Scientist: The surface this nanobody covers lies on 6-carboxy-5,6,7,8-tetrahydropterin synthase from Leptospiraceae and spans strands, loops and helices.

The target is MFFREAGKFYIRIEERFESSHFLYKYFPDGSDEPIHGHSFKVEVYLSGKKNIGEDGISFDFLTSKKRLRALVAELDHILINEHSDFKKTNPTSENLARWFYSGLKESVHGAEGKVERIVIHEGPENLAFFEPAQG

The starting binder is QVKLQESGGGLVQPGESLTLSCAVSVRVQALATAGWYRQAPGKQREMVASIDMFGKIEYLDSVKGRFTVSRDNTKNTVKLQMNSLKPEDTAIYYCNAKRKVKAEYYNYWGQGTQVTVSS

Backbone model:
Amino acid sequence: MFFREAGKFYIRIEERFESSHFLYKYFPDGSDEPIHGHSFKVEVYLSGKKNIGEDGISFDFLTSKKRLRALVAELDHILINEHSDFKKTNPTSENLARWFYSGLKESVHGAEGKVERIVIHEGPENLAFFEPAQG
Amino acid sequence: QVKLQESGGGLVQPGESLTLSCAVSVRVQALATAGWYRQAPGKQREMVASIDMFGKIEYLDSVKGRFTVSRDNTKNTVKLQMNSLKPEDTAIYYCNAKRKVKAEYYNYWGQGTQVTVSS
Repeated sequence: MFFREAGKFYIRIEERFESSHFLYKYFPDGSDEPIHGHSFKVEVYLSGKKNIGEDGISFDFLTSKKRLRALVAELDHILINEHSDFKKTNPTSENLARWFYSGLKESVHGAEGKVERIVIHEGPENLAFFEPAQG
Repeated sequence: QVKLQESGGGLVQPGESLTLSCAVSVRVQALATAGWYRQAPGKQREMVASIDMFGKIEYLDSVKGRFTVSRDNTKNTVKLQMNSLKPEDTAIYYCNAKRKVKAEYYNYWGQGTQVTVSS
């Protein structure tokens, strides 16, 4: 009876990685920031089917988690600025969040889900998040 | 690709010191690990010292307290300070770097430099 309540389910998946980066043209004189490292965490908020099927699962997130791990593996233990997608784009937490969204969206859509939010944590106290435009 | 060039090998007496240097053709800070391996005649190549991107260091147990690995980010080099050298340290010493490009690791080696500790 209470299992018949209508609603929407959200699932969070996350991964951690350690990488170095620097920001281009960080100082007023146009010089770059020194290279430094961070412990990063990426959180991905997903939604799926409005109603759960017979298996009690609104969304099979296993494919999305596998894809998230693959994306994290591209960044872990590199200088992010040398990744091809960041040679001309500052590897800020904001741009990292968009990069993860871009890399996840096809896998999530193929599993009939939606990416609701991406959060990038840069160390223990700083974060940025990205929410795709509503459609 | 990454090019590695060792220098500083030679013949020394037991108890003496030697500094090996490895010039790196890319930013040394972009390497996932950098370090030194050695190979004595008739033996397998073994890791001597390694430093990772974040400064975490590993040493072969037999060299701990005698050898020190470091990076010089300004000169773009990896160094091995070898103190209290023993005849059993005699080997060809190879600079090694691992660079990760996306999810794949690539391994690079120098040509090696001979260290001989006479009796």

Colleague: Every structure and binding outcome here is computed, not measured. Numbering runs sequentially along each chain, not by an antibody scheme. Mutations are the binder's, and the residues they touch are the target's.

Scientist: In CDR2, M53 rests on H77 and I78, and F54 on E18, S19 and H77. In CDR3, K100 hydrogen-bonds to the backbone of A73 and D76 and lies against D76 and I78. What do M53Y, F54L and K100F do to the interaction?

Colleague: They loosen it greatly in the prediction, leaving no reliable pose. Phenylalanine cannot donate lysine's side-chain hydrogen bonds, which may contribute. The starting design remains the current lead.

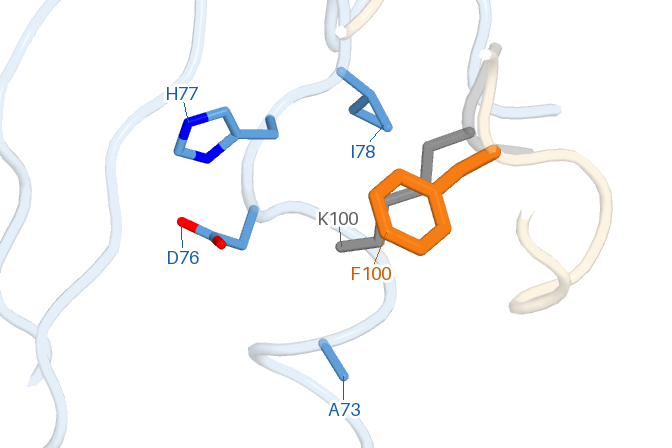
K100F, laid onto the earlier pose near target A73, D76, H77 and I78, with the old side chain gray, the new orange and target residues blue. Only one of the repeated predictions is pictured each time, with dashes for its possible hydrogen bonds; the text counts only contacts that most of the models share.

Scientist: Binder R99 forms a salt bridge with E82. How does R99H, together with F54M, affect affinity?

Colleague: Predicted affinity increases, making this the current lead. H99 hydrogen-bonds to E82, and M54 lies against E18, G37 and H38. Binder R27 gains I35, M53 gains S19, and Q29 gains a backbone hydrogen bond with S20, while A103 loses its packing against A73. Flexible methionine may let the loops settle closer, though neither mutation is isolated.

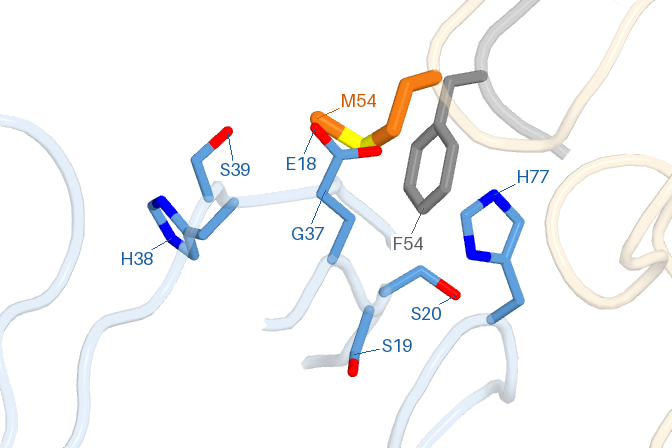
F54M beside target E18, S19, G37, H38 and H77.

Scientist: Binder D52 hydrogen-bonds to H77 but sits near the like-charged E18, and K100 still holds the target backbone. Do D52L and K100R strengthen or weaken the complex?

Colleague: They weaken the modelled complex sharply, and no dependable pose emerges. Leucine cannot keep the hydrogen bond, and arginine's broad tip may not fit where lysine's does.

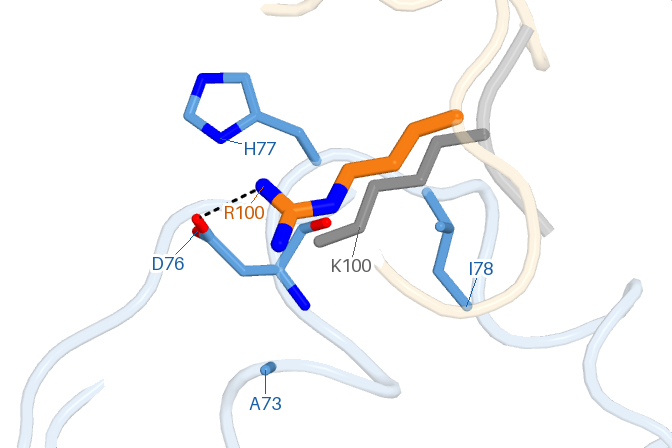
K100R beside target A73, D76, H77 and I78.

Scientist: In CDR1, Q29 touches I35 and bonds with S20, and A32 grazes H77. M53 covers S19, S20, H77 and I78. Is the Q29I, A32N, M53L variant a better binder?

Colleague: No, it's predicted to be far poorer, with no settled placement. Branched side chains may fit badly where unbranched ones lay.

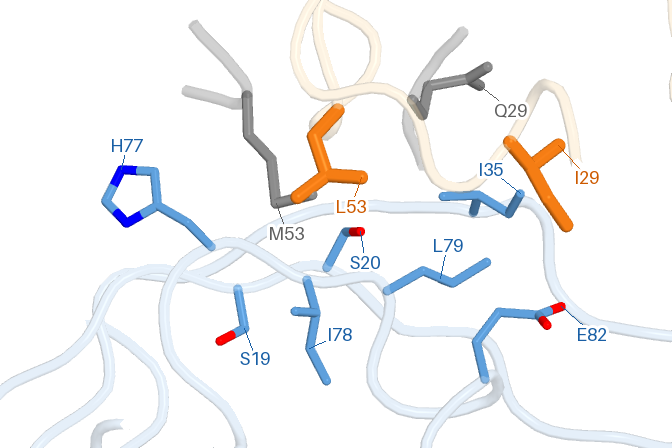
M53L and Q29I near target S19, S20, I35, H77 and I78.

Scientist: Binder R27 leans on I35, while A32 and D52 meet H77. If the binder carried R27K, A32P and D52N, would binding get stronger?

Colleague: No, it's expected to weaken severely, and the pose is uncertain. Proline could distort CDR1, but the other mutations may matter too.

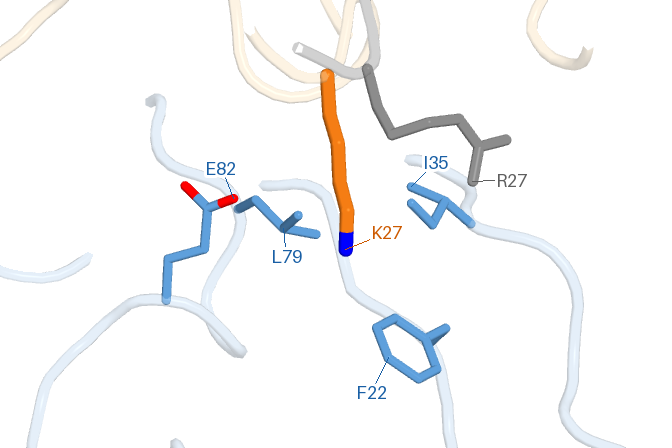
R27K near target F22, I35, L79 and E82.

Scientist: A32, D52 and M53 all border H77. What do A32W, D52Q and M53Q do to the interaction?

Colleague: The computed interaction loosens drastically, without a credible pose. Tryptophan may crowd H77, and glutamine at 53 puts a polar group against greasy I78.

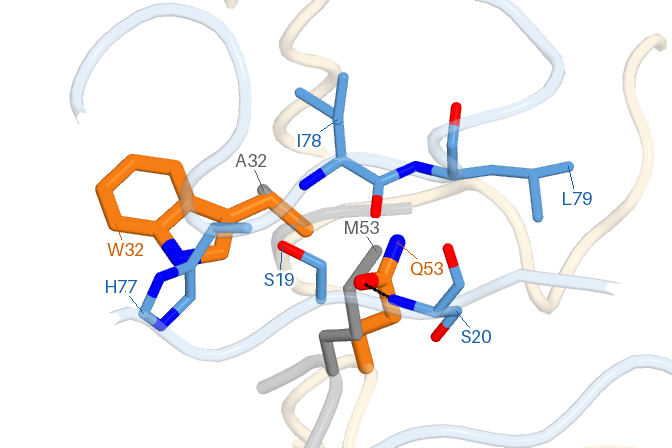
M53Q and A32W near target S19, S20, H77 and I78.

Scientist: Besides D52's bond to H77, CDR3's Y105 brushes that histidine. What is the effect of D52N with Y105H on affinity?

Colleague: Predicted affinity falls steeply, with no trustworthy pose. Removing a negative charge near E18 sounds helpful, so the contacts don't explain this.

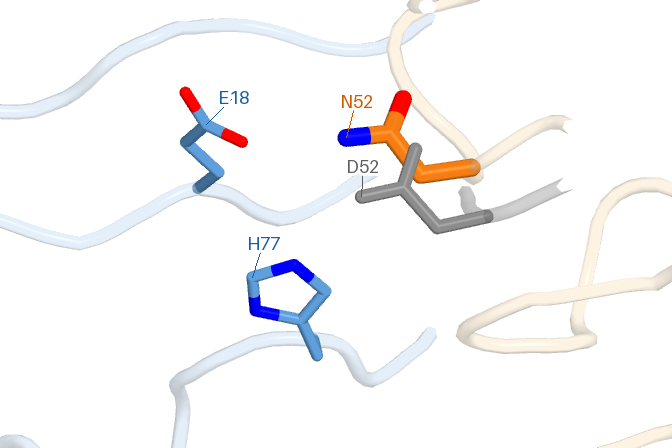
D52N beside target E18 and H77.

Scientist: Binder A103 only skims A73 and E74, near K100's backbone bonds. Do K100R and A103I strengthen or weaken the complex?

Colleague: They weaken it greatly in the model, which finds no firm pose. This is another loss involving K100R, so I suspect the arginine.

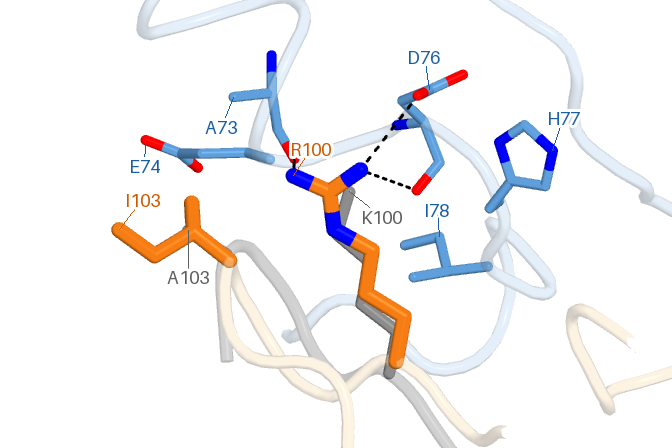
K100R and A103I near target A73, E74, D76, H77 and I78.

Scientist: Is a variant with D52Q and A103I, changing the H77 bond and that light A73 and E74 contact, a better binder?

Colleague: Yes, it's predicted to be better, and becomes the current lead. I103 sits against A73 and E74, while Q52 hardly reaches H77. Added nonpolar contact and relief of repulsion from E18 could each help. Both mutations appeared in losing variants, which points to their companions there.

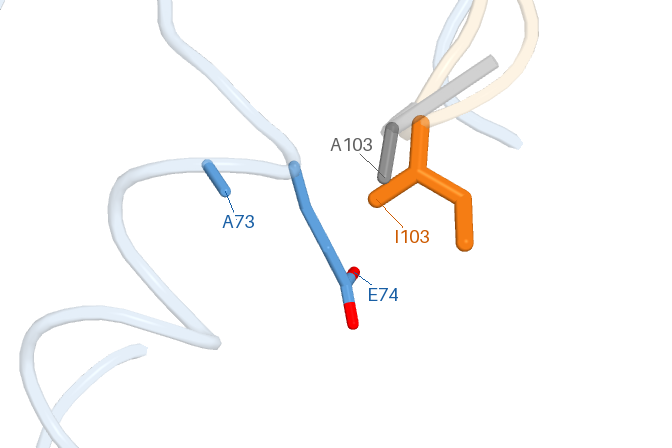
A103I beside target A73 and E74.

Scientist: Binder A30 touches L79, and K100 keeps its backbone bonds and I78 contact. With A30P and K100Q, would binding get stronger?

Colleague: No, predicted binding drops heavily, with no reliable pose. Glutamine is shorter than lysine and uncharged, so it may hold the backbone carbonyls poorly. Proline might also strain CDR1.

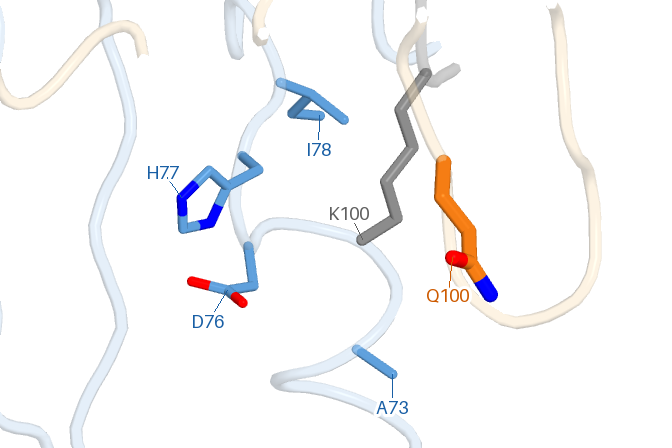
K100Q, laid onto the earlier pose near target A73, D76, H77 and I78.

Scientist: A32 now rests against H77, and binder K102 against H83. What do A32D and K102D do to the interaction?

Colleague: They loosen the modelled interaction substantially, leaving the placement unresolved. Added negative charge probably suits a surface bearing E74, D76 and E82 poorly.

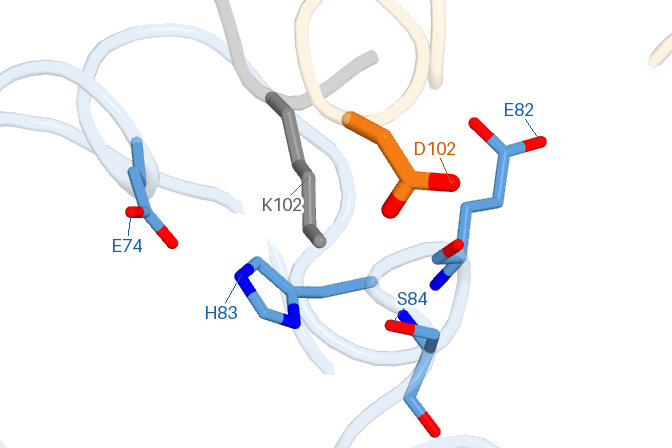
K102D, laid onto the earlier pose near target E74, E82, H83 and S84.

Scientist: Take both lysines, K100 at the target backbone and K102 at H83. How do K100R and K102L affect affinity?

Colleague: Computed affinity decreases sharply, with no convincing pose. Retaining positive charge at 100 seems insufficient, though losing it at 102 could also hurt.

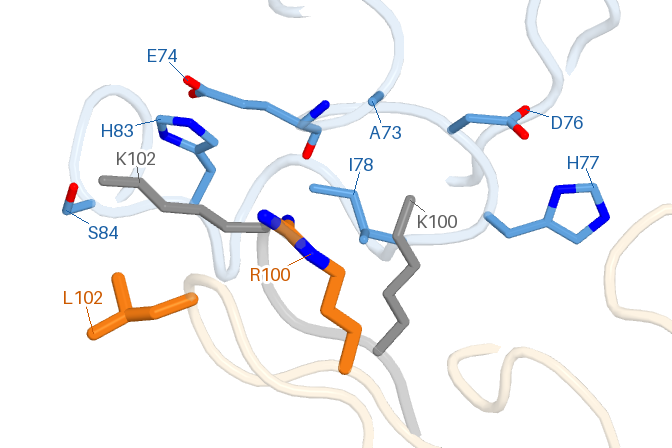
K100R and K102L, laid onto the earlier pose near target A73, E74, D76, I78 and H83.

Scientist: M53 spans S19, S20, H77 and I78, V101 grazes I78 and E82, and I103 meets A73 and E74. Do M53V, V101N and I103R strengthen or weaken the complex?

Colleague: They're predicted to weaken it badly, and no pose is dependable. Valine probably cannot match methionine's reach, and the other mutations replace nonpolar side chains with polar ones.

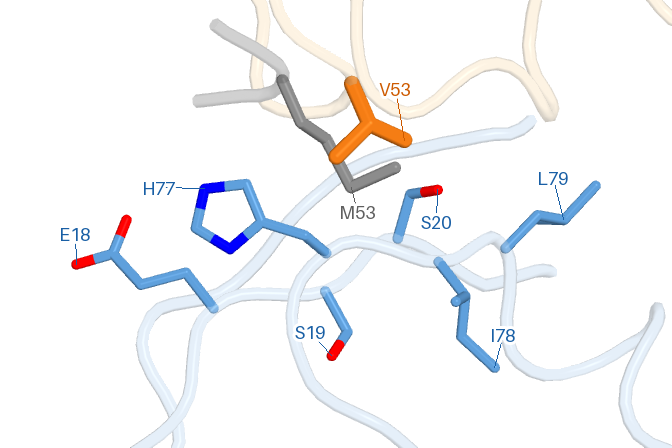
M53V near target S19, S20, H77 and I78.

Scientist: A32 touches H77, and M54 touches E18, G37 and H38. Is the A32S, M54F variant a better binder?

Colleague: No, they're on par in the prediction, so the current lead stays. S32 makes no lasting contact, and F54 returns to E18, S19 and H77. Q29 loses its S20 bond, and M53 loses S19 and S20. The ring may compensate, which cautions against crediting the earlier gain to methionine alone.

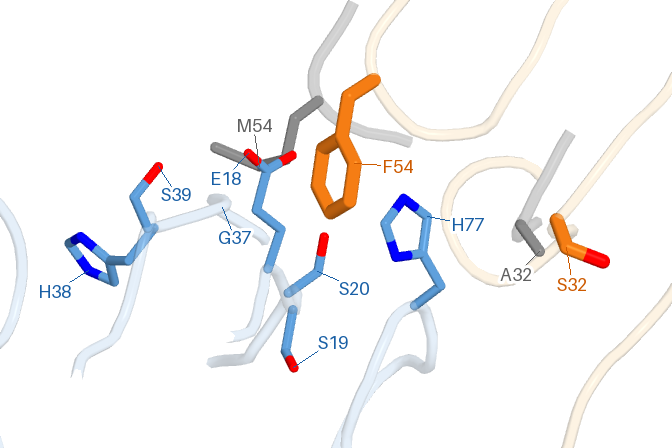
M54F and A32S near target E18, S19, G37, H38 and H77.

Scientist: V101 lightly touches I78 and E82, while binder E104 and Y105 now make no persistent contact. With V101I, E104V and Y105V, would binding get stronger?

Colleague: Yes, it's predicted to get stronger, and this becomes the current lead. I101 settles against E82, while neither new valine engages the target steadily. The extra carbon may improve packing, but shedding a negative charge or reshaping CDR3 could also help.

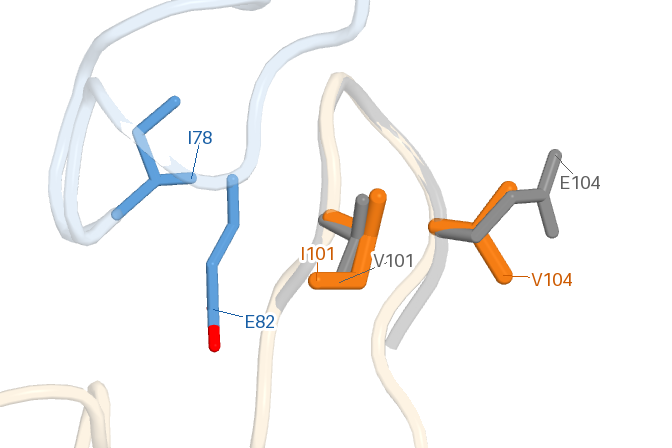
V101I and E104V, with target I78 and E82.

Scientist: R27 lies on I35, M54 on E18, G37 and H38, and I101 on E82. What do R27I, M54K and I101W do to the interaction?

Colleague: They loosen it greatly in the prediction, with no reliable pose. Tryptophan may be too bulky beside E82, although blame cannot be assigned among the three.

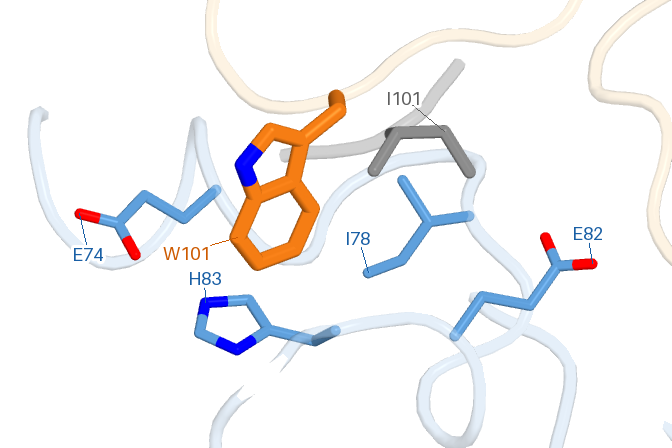
I101W, laid onto the earlier pose near target E74, I78, E82 and H83.

Scientist: Which design comes out best?

Colleague: The one carrying D52Q, F54M, R99H, V101I, A103I, E104V and Y105V. It is predicted to bind far better than the start, with a confidently modelled interface.

Its sequence is QVKLQESGGGLVQPGESLTLSCAVSVRVQALATAGWYRQAPGKQREMVASIQMMGKIEYLDSVKGRFTVSRDNTKNTVKLQMNSLKPEDTAIYYCNAKHKIKIVVYNYWGQGTQVTVSS

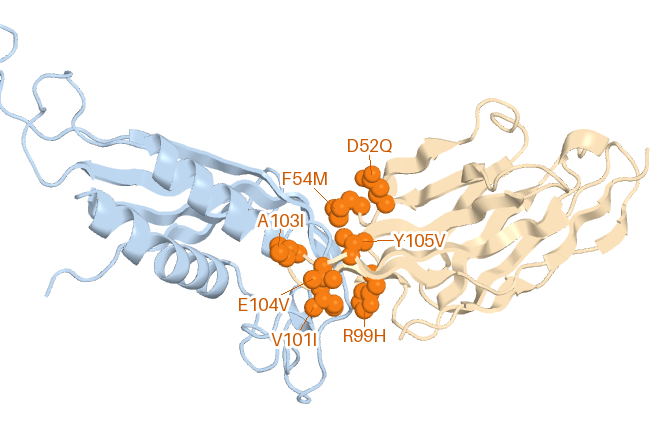
The final complex, with the target pale blue, the binder pale orange and side chains differing from the start as orange spheres.

Scientist: So what does this target want from a binder?

Colleague: The predictions favor lysine at binder position 100, bonding to the backbone of target A73 and D76, and methionine at 53, reaching from S19 and S20 to H77 and I78. Every variant replacing either fares much worse, though always alongside other mutations.

Around these, they favor isoleucines at 101 and 103 against E82 and the A73 and E74 pair, histidine at 99 bonding to E82, and lysine at 102 against H83. Position 54 accepts methionine or phenylalanine, and neutral glutamine suits 52, near E18. In CDR1, R27 and Q29 cover I35, while small residues at 30 and 32 fit against L79 and H77.

With the same caution about combined mutations, the predictions argue against prolines in CDR1, tryptophan at 32 or 101, and added negative charge facing this acidic surface.